# Tuning a minibinder against a helical patch on a bacterial phosphoesterase

The surface covered on this bacterial phosphoesterase is a helical patch, where aromatic and aliphatic side chains lie beside a few charged ones. A 69-residue minibinder lays its four strands across it.

Target sequence: MKILVTSDSHGNYPLLFRASDAAAPLDAVIHLGDGGEDAELLNQATGIQVIAIAGNCDYHPSVPRELLWECAGIRFLLTHGDRYGVKRDLNLLEKRALQLEANVVLYGHSHQAAISTRSEILFVNPGTLIKGTSRTSYATLEIGPNGLKPLLHDIS

Starting binder: GREEIKQEAIRIMKAKGFYLIFVDKIGDTKLLFTFQAIKAIGNRPPERYVVVVKLMSDGEWRIILIIKV

A model of the two together, with the target as the first chain:
Amino acid sequence: MKILVTSDSHGNYPLLFRASDAAAPLDAVIHLGDGGEDAELLNQATGIQVIAIAGNCDYHPSVPRELLWECAGIRFLLTHGDRYGVKRDLNLLEKRALQLEANVVLYGHSHQAAISTRSEILFVNPGTLIKGTSRTSYATLEIGPNGLKPLLHDIS
Amino acid sequence: GREEIKQEAIRIMKAKGFYLIFVDKIGDTKLLFTFQAIKAIGNRPPERYVVVVKLMSDGEWRIILIIKV
Repeated sequence: MKILVTSDSHGNYPLLFRASDAAAPLDAVIHLGDGGEDAELLNQATGIQVIAIAGNCDYHPSVPRELLWECAGIRFLLTHGDRYGVKRDLNLLEKRALQLEANVVLYGHSHQAAISTRSEILFVNPGTLIKGTSRTSYATLEIGPNGLKPLLHDIS
Repeated sequence: GREEIKQEAIRIMKAKGFYLIFVDKIGDTKLLFTFQAIKAIGNRPPERYVVVVKLMSDGEWRIILIIKV
């Protein structure tokens, strides 16, 4: 099973499409906010399941700001992260993840691609796809018999 | 080919009052054509549409989606 994790596309849907193409074949795409229209376009154009979270810049709250998502026996906390001050540190987000008994946290907002472990919980920020930044990136999650493998990928 | 499908997308969208502003190549099998309205309505930003085209297994390029963005 392979999942594309993206965030903060901010209207740069061509780069979101390139990320989806580069990571194919995919079972799902996760979009962690600030680009809900980009994620909708990708879903309609490809038919790949898209799970989208609203960010602080999204004006169409047809999707949740936070989702506890279970896949392959793994509990995922999906959030944009703005509510938890993730630009400052991960302490509040970690507390939320512990309360919800999450195994993995997928978050965005800071535009800083990162993979870390805190309290035995995996934290993944795919970075940003915003046009004109010095680093644009996405993450993949590969889930198989050997567990979950997160990877960060640069793209341009 | 690709030029033929581009001209078809231009013809369709021009009839609706839109002109091509961007072409984006997505791997070897997709193109995104971004169109913008020639005239704005009031003080709103001009409307935009994306025409998504895909290279099909039979070797033909086809429009698979036209959507407002």

All structures and binding outcomes here are computed, not measured. Replacements are always in the binder, and each mutant is compared with the parent, meaning the best design so far.

## Lys25→Glu + Thr34→Met

Computed binding goes down with Lys25→Glu + Thr34→Met. In the parent, Lys25 on strand 1 makes a backbone hydrogen bond to target Arg18, and Thr34 on strand 2 hydrogen-bonds to target Tyr13. The mutant cannot be placed reliably, but losing the threonine hydroxyl is one plausible cost.

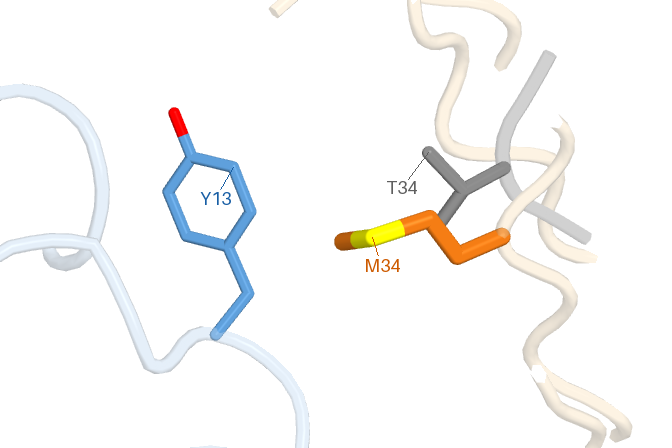
Thr34→Met beside target Tyr13, with the old side chain gray, the new one orange and the target blue. In every panel, a dashed line is a polar contact in that particular model; the text counts only contacts that most of the models share.

## Lys25→Gln + Leu65→Met

Lys25→Gln + Leu65→Met is predicted to be deleterious. The parent's Leu65, on strand 4, rests against target Gln44 and Ala45. Methionine is also nonpolar, and glutamine could keep a backbone bond, so these contacts offer no clear cause, and the mutant's placement is uncertain.

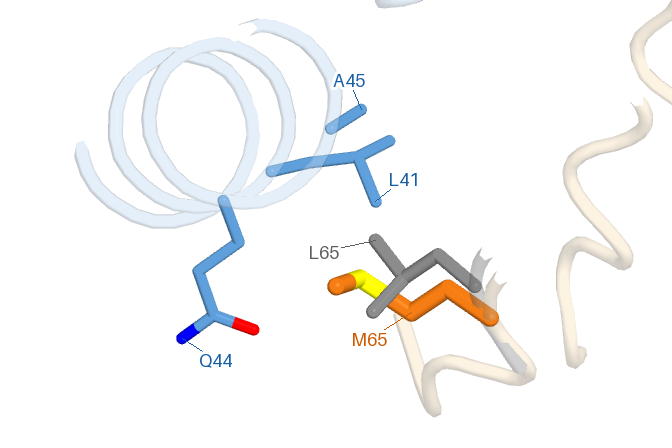
Leu65→Met with target Leu41, Gln44 and Ala45.

## Lys25→Gln + Ile67→His

The pair Lys25→Gln + Ile67→His is computed to be unfavorable. Ile67 on strand 4 lies against target Gln44, where a more polar ring may fit poorly. No dependable complex emerges, and either replacement could be responsible.

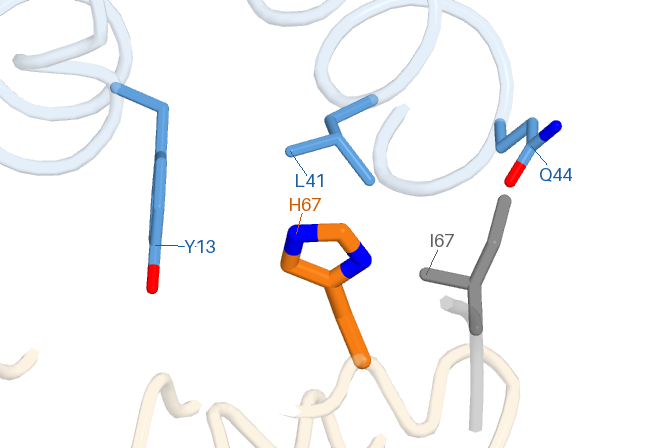
Ile67→His near target Tyr13, Leu41 and Gln44.

## Asp24→Gly + Leu32→Glu

Asp24→Gly + Leu32→Glu is predicted to diminish binding. The parent's Asp24 forms a salt bridge with target Arg18, while its Leu32 covers target Tyr13, Pro14 and Phe17. The new arrangement is unresolved, but glycine cannot form the bridge, and burying a carboxylate among those rings is probably costly.

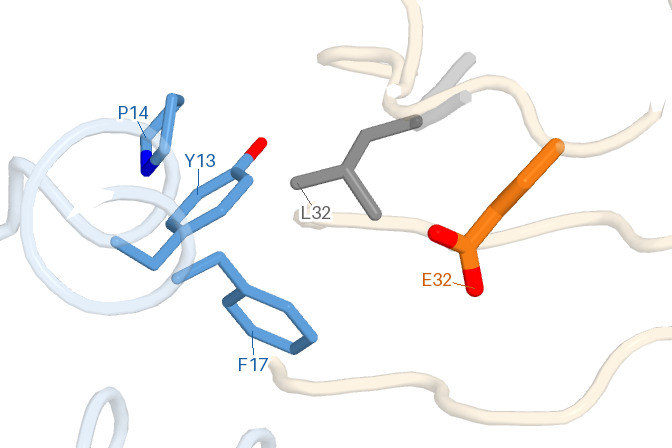
Leu32→Glu overlaid on the parent's pose, with target Tyr13, Pro14 and Phe17.

## Thr29→Pro + Thr34→Val

With Thr29→Pro + Thr34→Val, computed binding drops. Binder Thr29 sits in a loop without lasting target contact. Valine matches Thr34 in size but cannot hydrogen-bond to target Tyr13. Without a trustworthy model, that loss and a stiffened loop both remain possible causes.

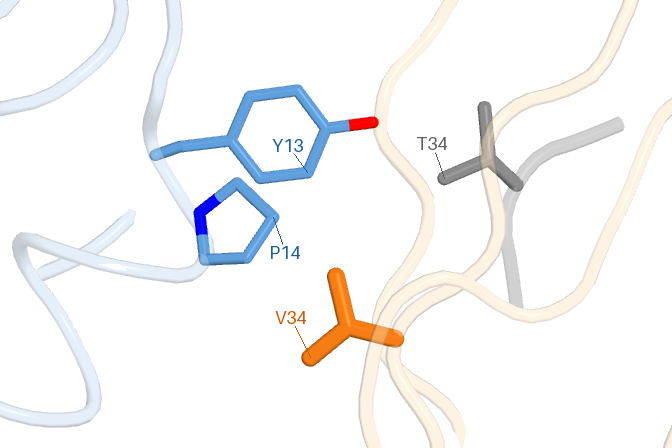
Thr34→Val superimposed on the parent's pose, beside target Tyr13 and Pro14.

## Asp24→Trp + Lys25→Tyr

The prediction for Asp24→Trp + Lys25→Tyr is unfavorable. Two bulky aromatics replace strand 1 residues that engage target Arg18. Crowding or the missing charge pair may matter, though the mutant has no well-defined position.

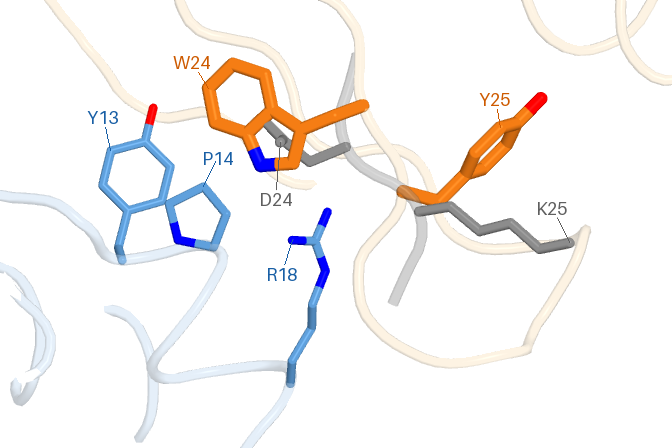
Asp24→Trp + Lys25→Tyr on the parent's pose, with target Tyr13, Pro14 and Arg18.

## Asp24→Phe + Val50→Tyr

Computed binding falls for Asp24→Phe + Val50→Tyr. Val50 on strand 3 meets target Tyr13, where a ring might be too large, and phenylalanine removes the acid facing target Arg18. The modelled complex is too uncertain to separate these ideas.

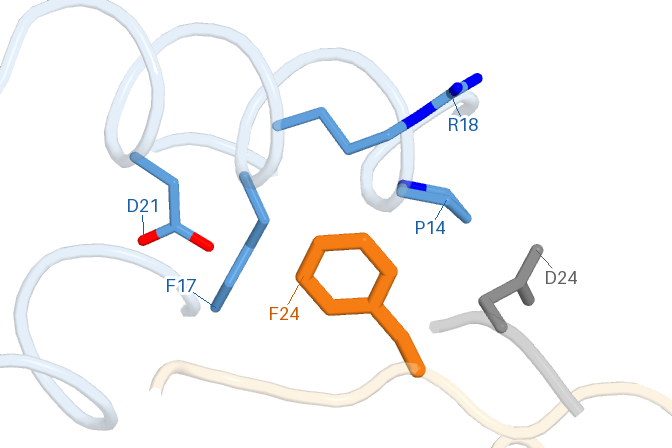
Asp24→Phe with target Pro14, Phe17, Arg18 and Asp21.

## Val52→Tyr + Val69→Met

Val52→Tyr + Val69→Met is predicted to boost binding, and this mutant becomes the parent. On strand 3, Val52 contacts target Ala45, whereas tyrosine reaches target Phe17. At the binder's end, Val69 only grazes target Tyr13 and Leu41, while methionine settles against Tyr13. Longer side chains plausibly cover these aromatics better, though neither can take sole credit.

Elsewhere, binder Lys30 gains a salt bridge to target Asp21, and binder Ile67 adds target Leu41 and Ala45. The binder gives up its Asp24 bridge to Arg18, its Leu32 contact with Pro14 and its Leu65 contact with Gln44.

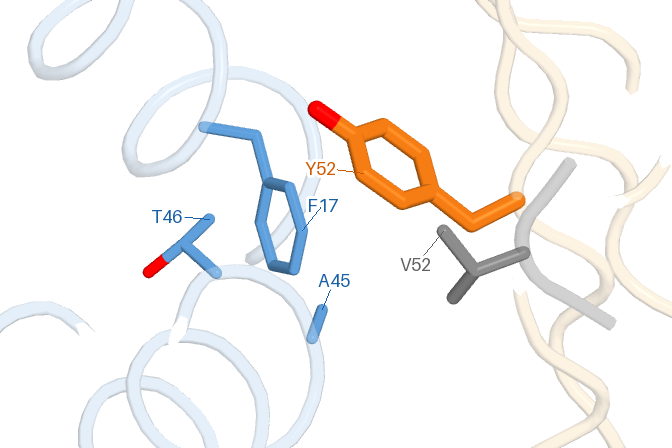
Val52→Tyr with target Phe17, Ala45 and Thr46.

## Lys25→Thr + Ile26→Lys

Lys25→Thr + Ile26→Lys sends computed binding sharply down. Ile26 on strand 1 nestles among target Pro14, Phe17, Arg18 and Asp21. Lysine would put a positive charge near that arginine and sacrifice branched packing, a likely penalty that the unreliable model cannot confirm.

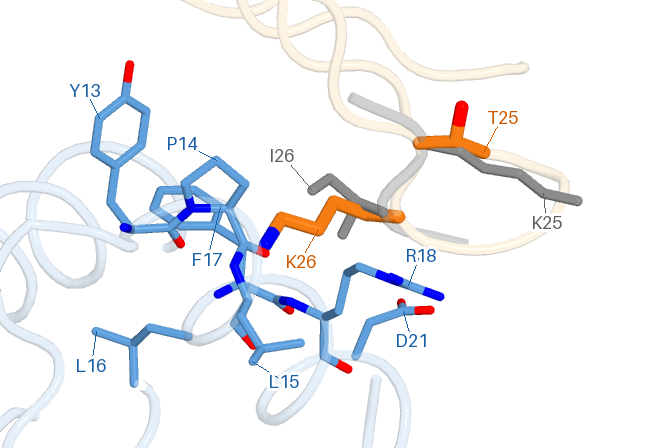
Lys25→Thr + Ile26→Lys overlaid on the parent's pose, with target residues including Pro14, Phe17, Arg18 and Asp21.

## Tyr49→Arg + Lys68→Pro

Tyr49→Arg + Lys68→Pro is predicted to be neutral, so the parent stays. Neither strand position keeps a regular target contact before or after, which may explain the indifference. Binder Met69 picks up target Leu41 without evident benefit.

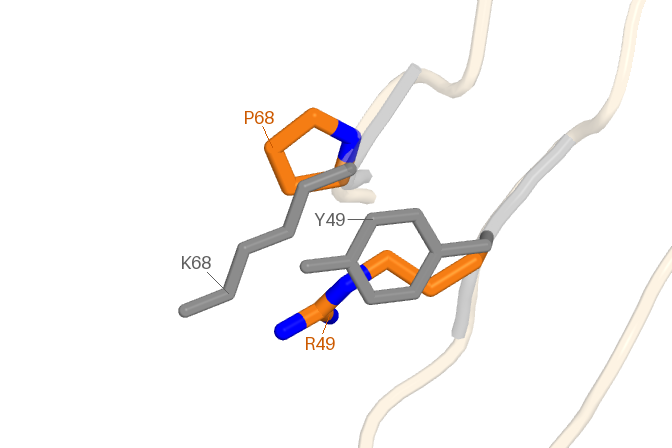
Tyr49→Arg + Lys68→Pro, with no target residue near enough to draw.

## Leu65→Lys + Ile67→Val

Leu65→Lys + Ile67→Val is computed to be highly unfavorable. In the parent, these strand 4 residues together cover target Leu41, Gln44 and Ala45. Adding charge while trimming a side chain might weaken that packing in this parent, but there is no credible pose to check.

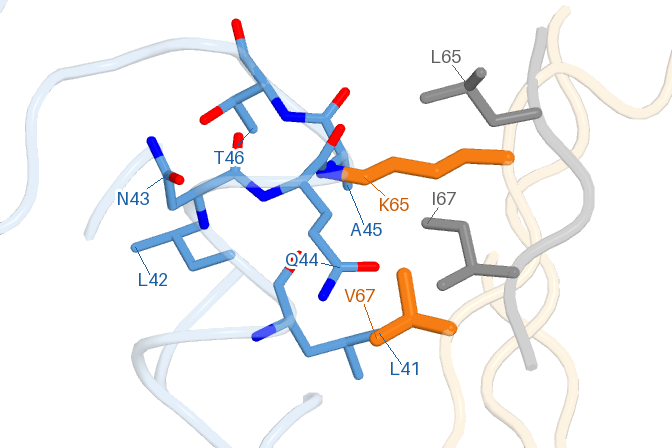
Leu65→Lys + Ile67→Val on the parent's pose, along target Leu41 through Thr46.

## Phe22→Gln + Gly27→Ser

Computed binding goes up with Phe22→Gln + Gly27→Ser, and both are carried forward. These strand 1 positions are peripheral: residue 22 brushes target Tyr13, adding Pro14 as glutamine, and residue 27 skims target Asp21 either way. Such faint contacts do not explain the gain.

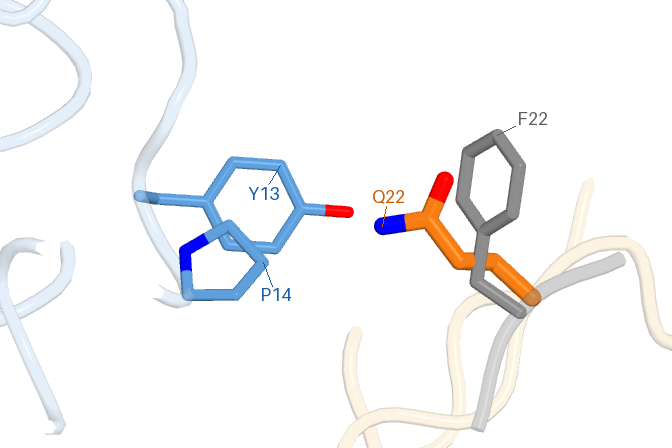
Phe22→Gln near target Tyr13 and Pro14.

## Ile26→Leu + Thr34→Tyr

Ile26→Leu + Thr34→Tyr is predicted to be strongly deleterious. Leucine changes the branching against target Pro14 and Phe17, and tyrosine is much bulkier than the threonine bonded to target Tyr13. Either could spoil the fit, and the new contacts cannot be assigned.

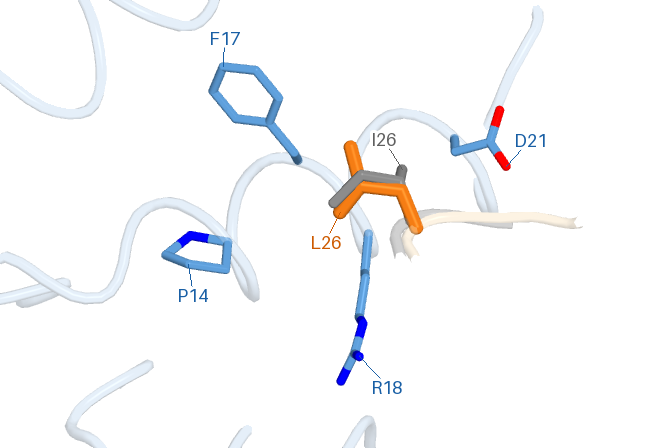
Ile26→Leu among target Pro14, Phe17, Arg18 and Asp21.

## Leu65→Lys

Leu65→Lys alone is predicted to boost binding greatly, giving a new parent. Lysine keeps leucine's contact with target Ala45, presumably through its methylenes, and binder Tyr52 now also meets target Thr46. A charged tip may suit this edge of the interface, although the contact changes are modest for such a gain. The earlier loss alongside Ile67→Val therefore cannot mean that lysine is inherently unsuitable here.

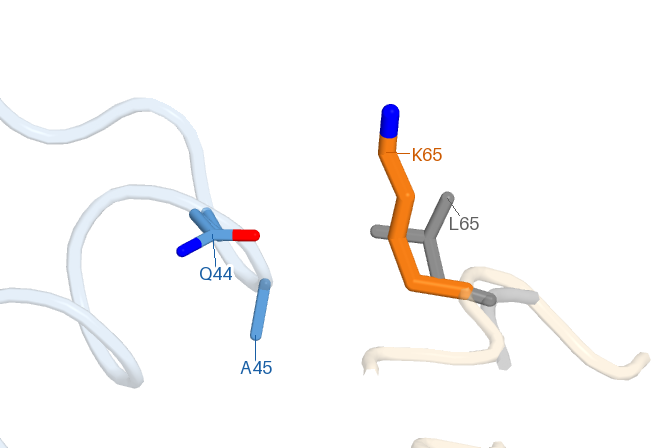
Leu65→Lys beside target Gln44 and Ala45.

## Tyr52→Glu

With Tyr52→Glu, computed binding plunges. Tyrosine spans target Phe17, Ala45 and Thr46, while glutamate hardly reaches Ala45. This single replacement suggests that the ring's broad packing matters. A new hydrogen bond from binder Lys65 to the backbone of target Gln44 does not compensate.

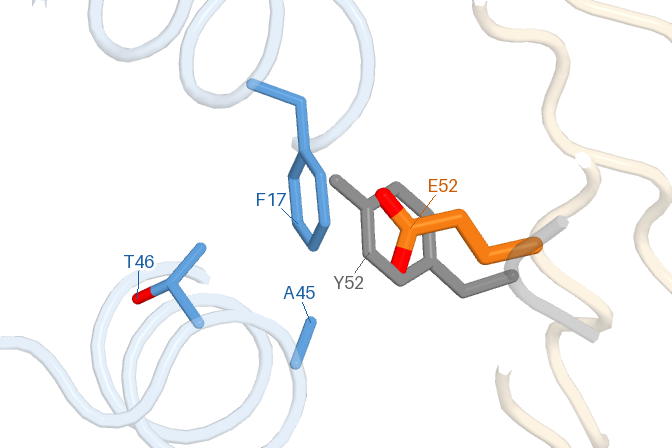
Tyr52→Glu with target Phe17, Ala45 and Thr46.

## Asp24→Val + Ile26→Leu

Asp24→Val + Ile26→Leu is predicted to diminish binding severely. Valine preserves the contact with target Pro14, but leucine holds only target Phe17 and Arg18, losing Pro14 and Asp21. Both mutants containing Leu26 fare very poorly, which suggests that isoleucine's shape matters, though neither isolates it.

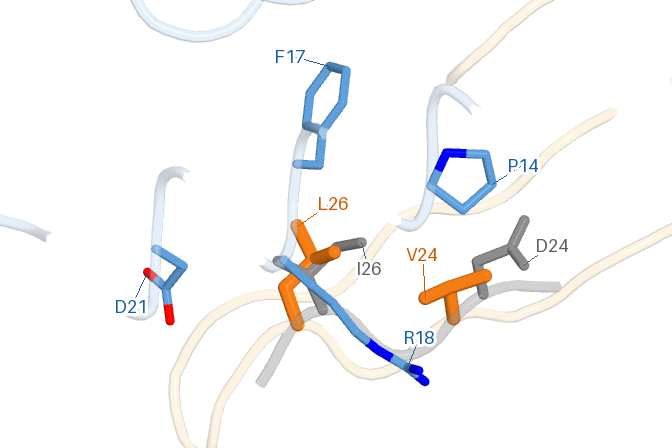
Asp24→Val + Ile26→Leu with target Pro14, Phe17, Arg18 and Asp21.

## Thr34→Ile

Thr34→Ile is computed to be very unfavorable. Nonpolar contact replaces the hydrogen bond to target Tyr13, and binder Val50 loses its hold on that ring. New contacts, a hydrogen bond from binder Asp24 to Tyr13 and packing of binder Lys30 against target Asp21, do not rescue it. A small hydroxyl-bearing residue seems preferred, consistent with the methionine, valine and tyrosine mutants.

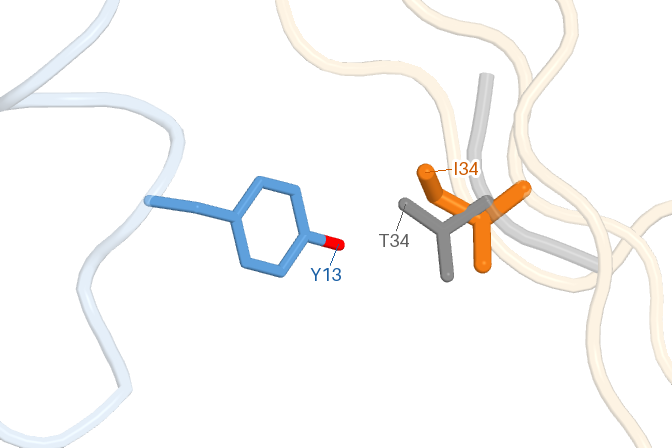
Thr34→Ile beside target Tyr13.

## Ile64→Val + Ile67→Val

Computed binding is about level after Ile64→Val + Ile67→Val, and neither is kept. Binder residue 64 loses only a marginal touch on target Ala45, and Val67 still covers target Leu41, Gln44 and Ala45. Lys65 and Val67 coexist here, so their earlier poor showing apparently depends on the surrounding sequence.

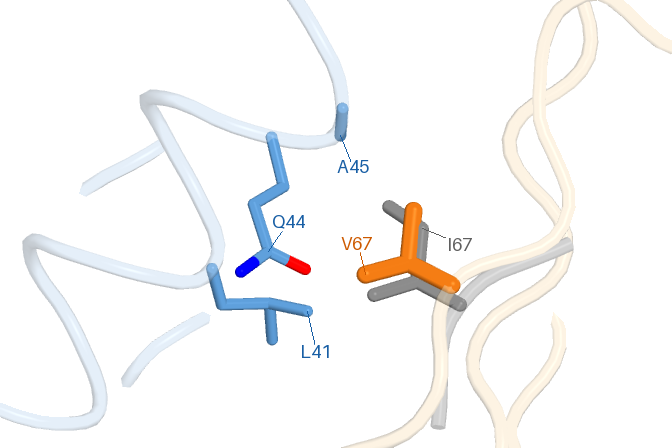
Ile67→Val with target Leu41, Gln44 and Ala45.

## Lys30→His + Met69→Tyr

The predicted effect of Lys30→His + Met69→Tyr is neutral, leaving the parent in place. Histidine on strand 2 gives up the salt bridge to target Asp21. Tyrosine retains target Tyr13, adds Glu37 and Leu41, and hydrogen-bonds to target Asp38. The loss and gain may cancel, or both may be minor.

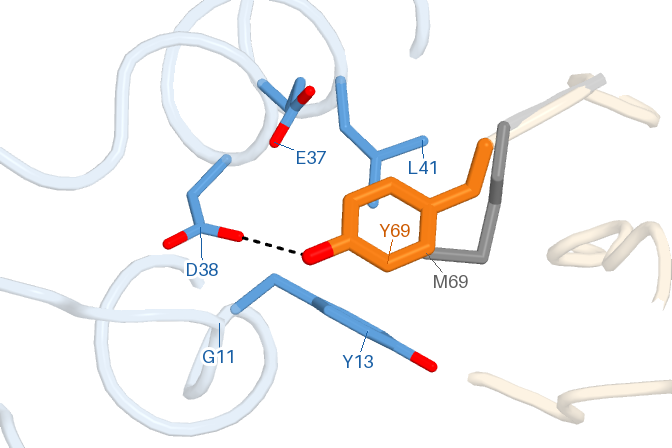
Met69→Tyr with target Gly11, Tyr13, Glu37, Asp38 and Leu41.

## The best design and what this target wants

The best design carries Phe22→Gln + Gly27→Ser + Val52→Tyr + Leu65→Lys + Val69→Met. Its interface is confidently modelled, and its computed binding is far above the starting binder's.

Final binder: GREEIKQEAIRIMKAKGFYLIQVDKISDTKLLFTFQAIKAIGNRPPERYVVYVKLMSDGEWRIIKIIKM

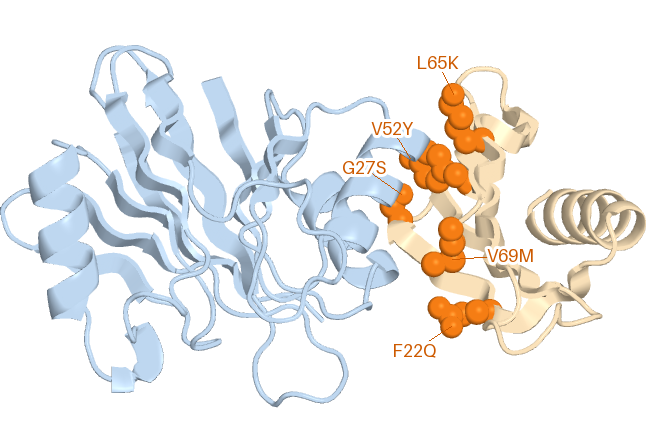
The whole final complex, with the target pale blue, the binder pale orange and side chains changed from the start as orange spheres.

The predictions favor a closely fitted, largely nonpolar face. On the binder, that means Ile26 against target Pro14 and Phe17, Leu32 and Val50 around target Tyr13, and aromatic Tyr52 across target Phe17, Ala45 and Thr46. Within that face, they favor a small polar Thr34 bonded to target Tyr13.

Toward the binder's edges, they favor Lys65 and the Gln22 and Ser27 pair. Position 67 can accept isoleucine or valine, depending on context, and position 69 a large side chain such as methionine or tyrosine. They argue against glutamate at 52 and isoleucine at 34 and, less directly, against charge at 26 or 32 and even leucine at 26.